A nanobody at the surface of a bacterial GlcNAc-PI de-N-acetylase

The target, a GlcNAc-PI de-N-acetylase from the Terrabacteria group, or possibly one domain of it: MTVADLLVVVAHPDDETLHCGGLLHRTALRGGTTVTVTLTRGGAGRTLGMCTEEDLPALREQELRRATEALGVTCAEVHDLPDGGLSDHEATGTTLVLEALRRWKPHRVVAFPPNGMNGHPDHRAAHRIALAALDRYQASPDVLLVTSTIQYTEPARPGFLDPRQVEAMRLPATLRMQVGDALEAKLRAMGHYETQARSVAKILRCYPETLLTEAFHRATG

The starting nanobody: QVQLVESGGGLVQAGGSLRLSCGASGTTDIFNSMGWYRQASGKQRELVASIRSSGSTDYADSVKGRFTISRDNAKNTVYLQMNSLKPEDTAVYYCKALRLIEVDIFVYWGQGTQVTVSS

Folding the sequences together gives this model.
């Protein structure tokens, strides 16, 4: 048992790498204890012909374990709440995150911002879940919310926040990290997400700045 | 070139006491947290006790009531008073310090000091 230096709460396998892979790896390189808490196994994602829909959650969990190992994550906690349905399970999600906070007693917690970065309803639910757990937790860790220094230009999607609302709700980046020496590990971790290759390729094509800089809004205080 | 240096380890009989100290050199910064971990032979390193700059403390269940952590912020020094020692407390004890600077998390480890509790 140990105290976590950094605990990251996310919705789907790959969120931790895409938004925090540099921070996770750099903290691990410095001898820090890092923990990820992933609320779903990503079972509503595309299979890309690599498996059946029934097998996708197990495959995505395996991808998560390889990616987090490549980042040097100390412990990757994975839960099985329904992908696409986190808003219907916020009470259960809050309990799971609160248990992780009590177990790991983290010094710093990273979570999604209110707009979920891109409006995804599960990212928005993961934000509410993390904040509700933190409200119930007796200690006061340093809390960062992921953000970006760039505007996402995604078209509107069913169930997602309208893109104008996503931009209007985008938090200012009060802290920035150049990925630098952690870039190679972040890219290797991204490569372990074979079932997510289309999403990874889109990020590399459309938002390459997110590979080089990770941005956060400090919520504590 | 922050360095943590542990002292105060040694051999003691069961029921005895030891006091560990860990001083930081190479910085005047006050750490956000300092603490003690231990690793017994063949086991994973585990938290013993930690203390934040605010004075807030955490203890492993196995040491509650027997061990007391304290810190002197002016000296960047953390202490572990270990009373009612048991053979199960035998381990290498490591000092850890944490500094949060902006986005960065800086973690420092000492080289360890051996504590041996004989029955």
């Amino acid at each position: 048992m140990t105290v976590a230096d950094l605990l990251v709460v996310v919705a789907h396998p790959d969120d931790e790498t895409l938004h925090c892979g540099g921070l996770l790896h750099r903290t691990a390189l410095r001898g820090g204890t890092t923990v990820t808490v992933t609320l779903t196994r990503g079972g509503a994602g595309r299979t890309l012909g690599m498996c059946t829909e029934e097998d996708l959650p197990a495959l995505r969990e395996q991808e998560l374990r390889r990616a987090t190992e490549a980042l040097g994550v100390t412990c990757a906690e994975v839960h099985d709440l329904p992908d696409g349905g986190l808003s219907d399970h916020e009470a259960t999600g809050t309990t799971l995150v609160l248990e992780a906070l009590r177990r790991w007693k983290p010094h710093r917690v990273v979570a999604f911002p209110p707009n979920g970065m891109n409006g995804h309803p599960d990212h928005r639910a993961a934000h509410r879940i993390a904040l509700a757990a933190l409200d119930r937790y007796q200690a006061s860790p340093d809390v960062l919310l992921v953000t970006s220094t760039i505007q996402y230009t995604e078209p509107a999607r069913p169930g997602f926040l309208d893109p104008r609302q996503v931009e209007a709700m985008r938090l200012p980046a009060t802290l920035r990290m150049q990925v630098g020496d952690a870039l190679e590990a972040k890219l290797r971790a991204m490569g372990h997400y074979e079932t997510q290759a289309r999403s990874v390729a889109k990020i590399l094509r459309c938002y390459p700045e997110t590979l080089l800089t990770e941005a956060f809004h400090r919520a504590t205080g | 070139q922050v360095q943590l240096v542990e002292s105060g380890g040694g051999l003691v009989q069961a029921g005895g006491s030891l006091r560990l100290s860990c001083g930081a050199s190479g910085t005047t910064d006050i750490f956000n947290s300092m603490g003690w971990y231990r690793q017994a032979s063949g086991k994973q390193r585990e938290l013993v006790a930690s203390i934040r700059s605010s004075g807030s403390t955490d203890y492993a269940d196995s040491v509650k009531g027997r061990f007391t952590i304290s810190r002197d912020n002016a000296k960047n020094t953390v202490y572990l008073q270990m009373n009612s020692l048991k053979p199960e407390d035998t381990a290498v004890y490591y000092c850890k310090a944490l500094r949060l600077i902006e986005v960065d998390i800086f973690v420092y480890w000492g080289q360890g000091t051996q504590v041996t509790v004989s029955s």

The site comprised the target's N-terminal residues, a helix bearing Arg26 and Arg30, the stretch from Lys105 to Arg108, and neighbouring strands and loops. The binder met it mainly through CDR3. Numbering is sequential along each chain, and every replacement was made in the binder. All structures and outcomes were computed, and none was measured.

The first variant had isoleucine in place of Leu100 and phenylalanine in place of Val103, both in CDR3. The leucine had touched target Asp142, and the valine target Met177 and Phe216. The predicted consequence was greatly weakened binding. No reliable complex emerged, so crowding by the aromatic ring was only a conjecture.

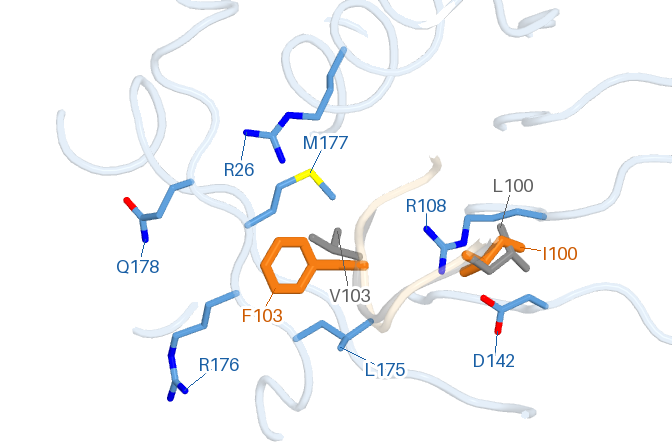
Ile100 and Phe103 near target Asp142 and Met177, with old side chains gray, new ones orange and target residues blue. Each close-up shows one of several predicted models, with close polar atoms joined by dashes; the description keeps to bonds found in a majority of the models.

Next came aspartate in place of CDR2 Ser50, which grazed target Val3, and isoleucine in place of Glu102, which lay against target Leu175. The modelled association was far weaker than in the starting design. Asp50 hydrogen-bonded to target His107, while Ile102 kept a backbone bond to target Arg108 but lost Leu175. These small shifts did not explain the loss.

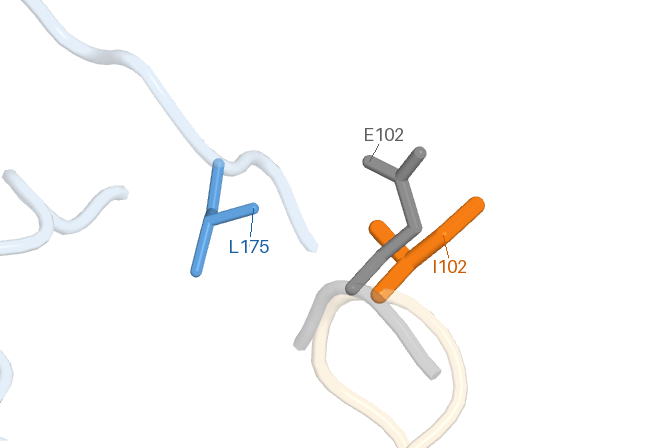
Isoleucine in place of Glu102, beside target Leu175.

Methionine in place of Ile105 was paired with serine in place of Phe106. These CDR3 residues had rested on target Leu6 and Thr27, and on target Arg30, respectively. Predicted recognition was much poorer. The pose was uncertain, but lost nonpolar packing was a plausible cause.

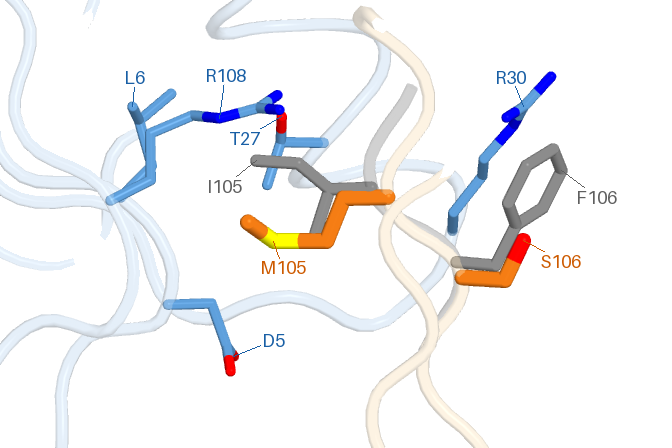
Met105 and Ser106 with target Leu6, Thr27 and Arg30.

The same positions then received serine in place of Ile105 and tyrosine in place of Phe106. Relative to the starting design, this variant was expected to bind far worse, and it too lacked a dependable pose. Both pairs had removed the isoleucine, suggesting that its shape mattered.

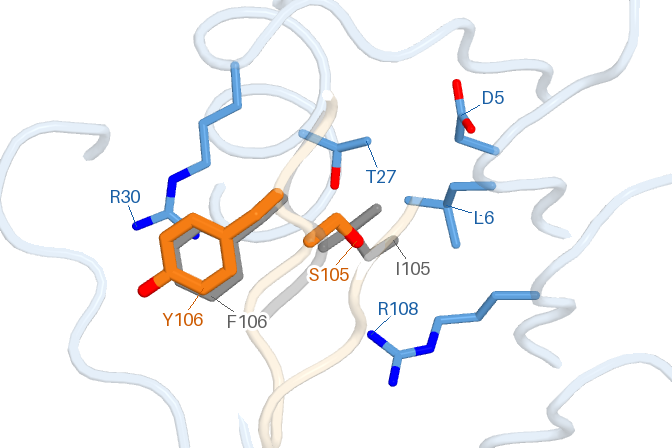
Ser105 and Tyr106 with target Leu6, Thr27 and Arg30.

Another variant had serine in place of CDR1 Asp29, which made no steady contact, and arginine in place of CDR3 Lys96, which formed a salt bridge with target Asp5. With these installed, the nanobody was predicted to be a superior binder, and it became the best design so far. Ser29 made no steady contact either. Arg96 kept the bridge and added a hydrogen bond to the backbone of target Gly31, probably because its guanidinium group could span both partners.

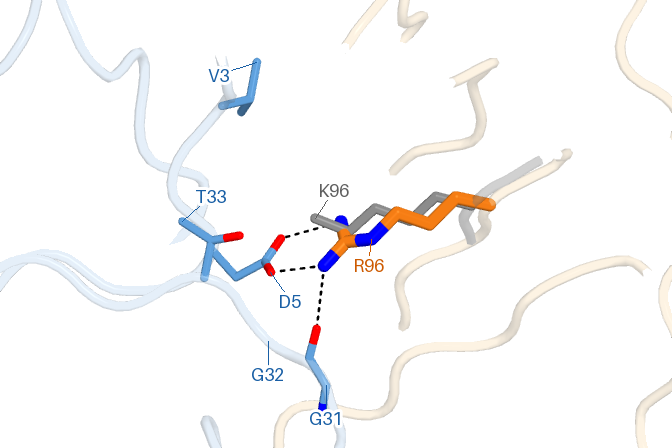
Arginine in place of Lys96, with target Asp5 and Gly31.

On this background, tyrosine in place of CDR2 Asp58, which touched target Lys105, accompanied glycine in place of Glu102, the neighbour of target Leu175. For predicted binding the pair was about neutral, and it was not kept. Tyr58 still touched Lys105, and Gly102 retained the backbone bond to target Arg108. The glutamate side chain seemed dispensable, unless the tyrosine had compensated.

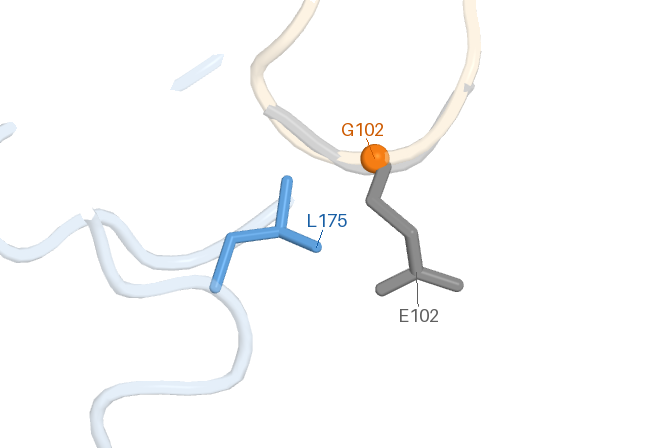
Glycine in place of Glu102, beside target Leu175.

Lysine in place of Leu100 and aspartate in place of Glu102 altered the contacts with target Asp142 and Leu175. The computed consequence was severely weakened binding. Lys100 formed a salt bridge with Asp142 and Asp102 kept its predecessor's contacts, but binder Ser33 lost its hold on target His107. The new ion pair may not have repaid the cost of shedding water.

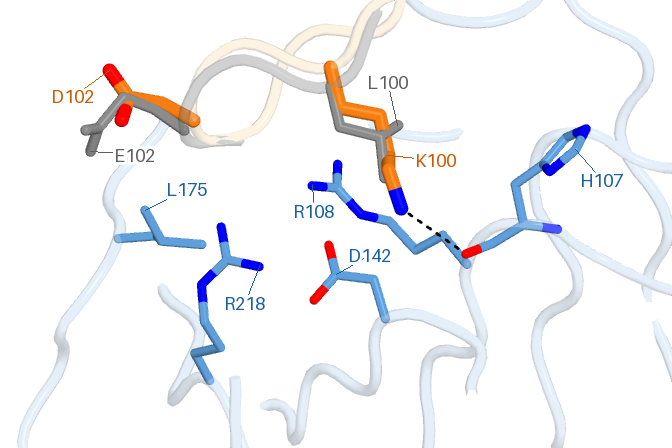
Lys100 and Asp102 with target His107, Asp142 and Leu175.

Asparagine in place of CDR1 Ser33, which hydrogen-bonded to target His107, came with glutamate in place of CDR3 Asp104, which formed salt bridges with target Arg26 and Arg30. The predicted attachment was much weaker than in the best design so far. Asn33 lost the hydrogen bond, and Glu104 kept the bridges but no longer packed on Arg30. The longer acid may have displaced CDR3, which lost other contacts too.

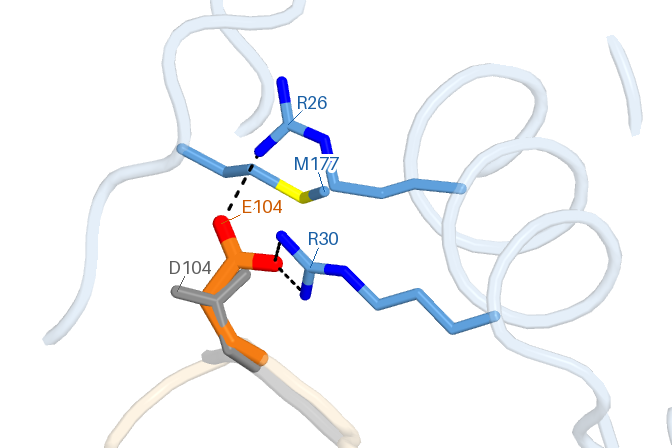
Glutamate in place of Asp104, with target Arg26 and Arg30.

Glutamate in place of Asp104, the partner of those arginines, recurred with leucine in place of Ile105, then touching target Asp5 and Thr27. Modelled recognition was poorer. Leu105 preserved those contacts, whereas Glu104 again lost the packing on Arg30, and binder Ser33 lost its bond to target His107. The right charge alone was apparently insufficient at position 104.

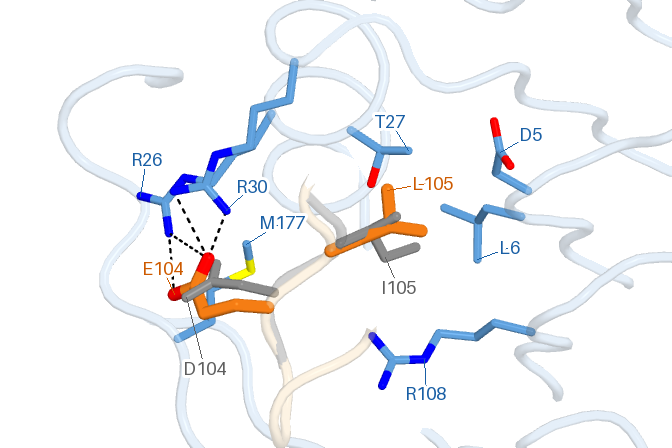
Glu104 and Leu105 with target Arg26, Thr27 and Arg30.

Threonine in place of Ser33, at target His107, was combined with alanine in place of Asp104, at the target's arginine pair. Relative to the best design so far, binding was expected to be far worse. No credible pose was obtained, but alanine could form no salt bridges, which offered a likely reason.

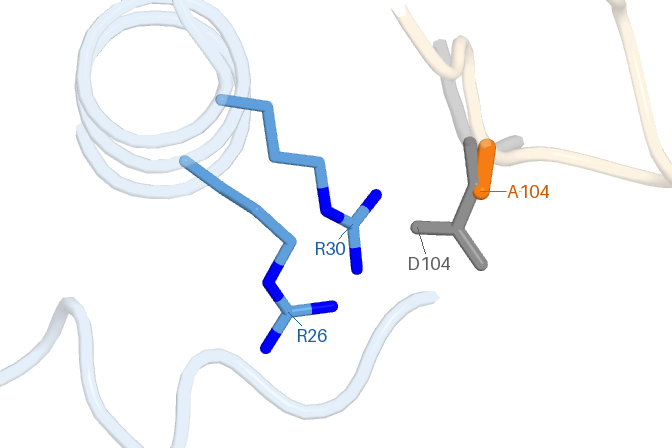
Alanine in place of Asp104, laid onto the earlier design's pose near target Arg26 and Arg30.

Leucine in place of CDR1 Phe31, which had no steady partner, came with valine in place of Asp58, beside target Lys105. With both installed, the model indicated a superior binder, and both were carried forward. Leu31 stayed out of steady contact, and Val58 packed on Lys105, perhaps suiting its hydrocarbon stem. Binder Tyr37 also gained a hydrogen bond to target Thr2, and binder Arg52 settled against target His107.

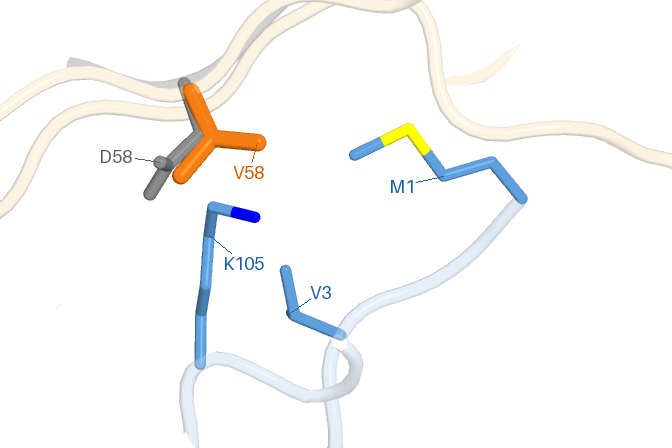
Valine in place of Asp58, with target Met1, Val3 and Lys105.

Leucine was then tried in place of both Val103, on target Met177 and Phe216, and Val107, on target Gly31. For predicted binding this was detrimental. Leu107 kept its contact, and Leu103 additionally reached target Leu175 and Arg176. Wider contact need not mean better fit, and as with phenylalanine, position 103 may have had little room to spare.

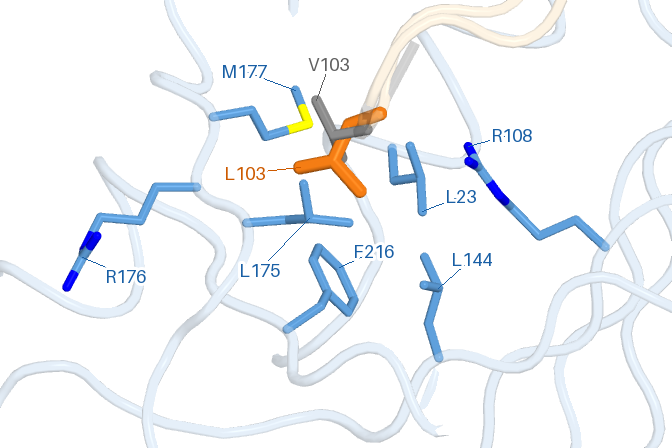
Leucine in place of Val103, with target Leu175, Arg176, Met177 and Phe216.

Arginine in place of Ser33, at target His107, accompanied tryptophan in place of CDR2 Ser56, which had no steady contact. The predicted consequence was strengthened binding, and this became the best design so far. Arg33 gave up the hydrogen bond to His107 but still packed there, while forming a salt bridge with target Asp5 and a hydrogen bond to the backbone of target Ala4. Trp56 covered target Lys105 and Ala139. Both plausibly helped by reaching surface that serine could not.

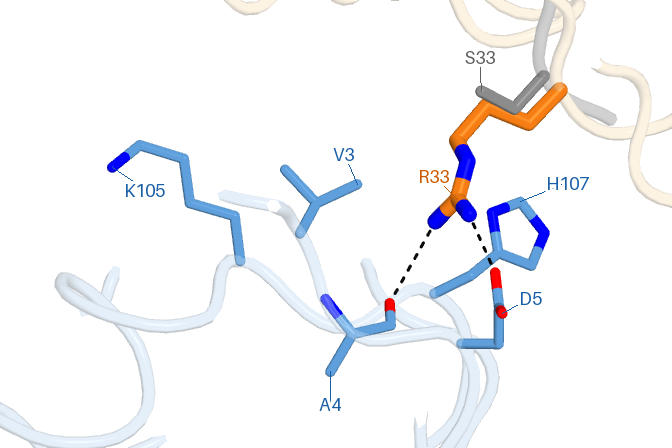
Arginine in place of Ser33, with target Ala4, Asp5 and His107.

Phenylalanine in place of CDR1 Asn32, which touched target His107, was joined by aspartate in place of Glu102, at target Leu175. The computed association was far weaker than in the best design so far. Without a trustworthy pose, neither replacement could be singled out, although Asp102 had accompanied a large loss before.

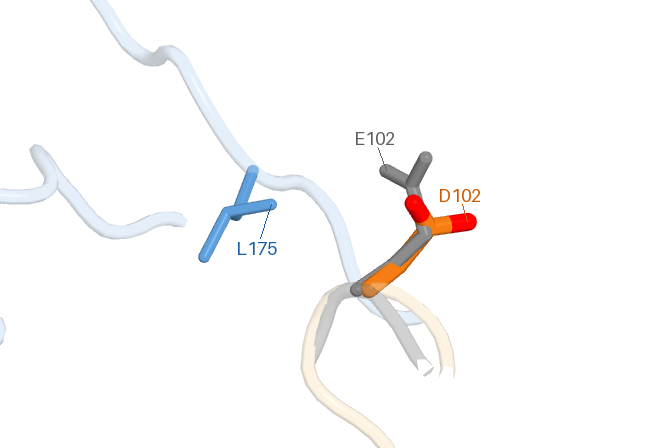
Aspartate in place of Glu102, beside target Leu175.

Glutamate in place of CDR2 Arg52 came with arginine in place of Phe106. Arg52 had packed on target His107 and bonded to the backbone of target Pro106 and Ser140, while Phe106 had rested on target Arg30. Predicted recognition was essentially intact, and the pair was not adopted. Glu52 hydrogen-bonded to His107, Arg106 packed on Arg30 despite their like charges, and binder Arg33 traded its salt bridge for a bond to the target backbone. Gains and losses may have cancelled.

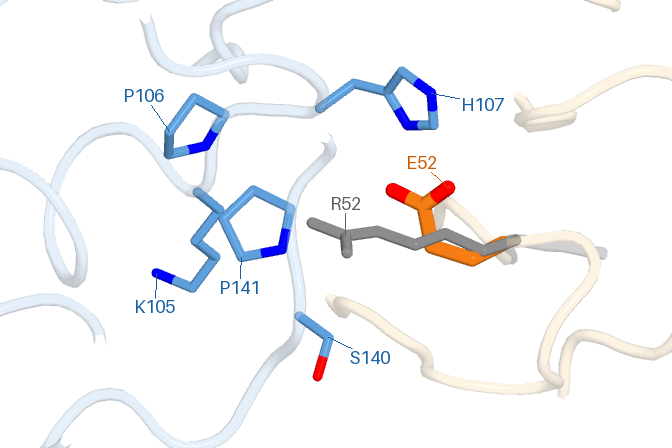
Glutamate in place of Arg52, with target Pro106, His107 and Ser140.

Arginine in place of Asn32 and phenylalanine in place of CDR3 Leu98 changed residues that both touched target His107, the leucine also meeting target Asp5. Relative to the best design so far, the variant was expected to bind far worse. Its placement was unresolved, though larger side chains may have overcrowded the histidine.

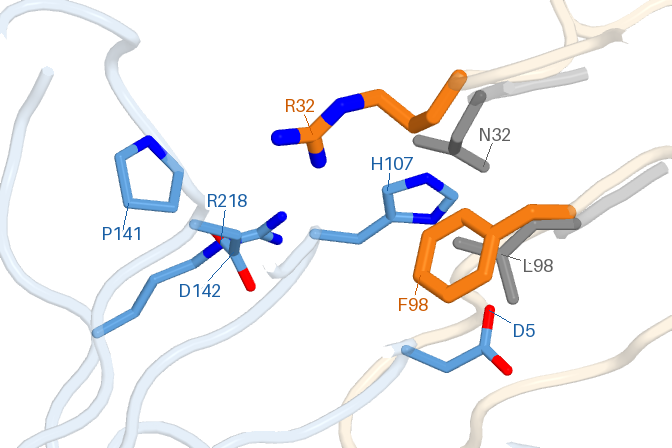
Arg32 and Phe98 with target Asp5, His107 and Asp142.

The best design overall carried Ser29, Leu31, Arg33, Trp56, Val58 and Arg96. It had a confidently modelled interface and was predicted to bind far better than the starting nanobody.

Its sequence: QVQLVESGGGLVQAGGSLRLSCGASGTTSILNRMGWYRQASGKQRELVASIRSSGWTVYADSVKGRFTISRDNAKNTVYLQMNSLKPEDTAVYYCRALRLIEVDIFVYWGQGTQVTVSS

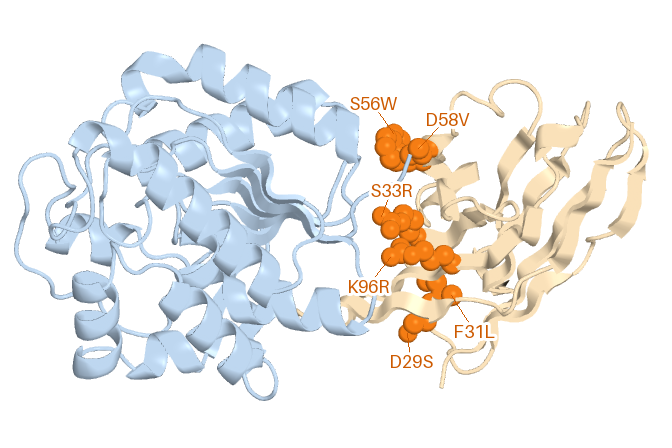
The final complex, with the target pale blue, the binder pale orange and side chains that differ from the start as orange spheres.

The predictions favored arginines at binder positions 33 and 96, converging on target Asp5 and nearby backbone, and the short acid Asp104 against target Arg26 and Arg30. They also favored nonpolar cover for target Lys105 from Trp56 and Val58. In CDR3 they favored retaining Leu98, Leu100, Val103 and Ile105 for packing, with the backbone at 102 and 103 bonded to target Arg108. Because replacements came in pairs, each preference remained an inference. The changes to avoid appeared to be added bulk at 32, 98 or 103, lysine at 100, aspartate or isoleucine at 102, and lengthening or removing the acid at 104.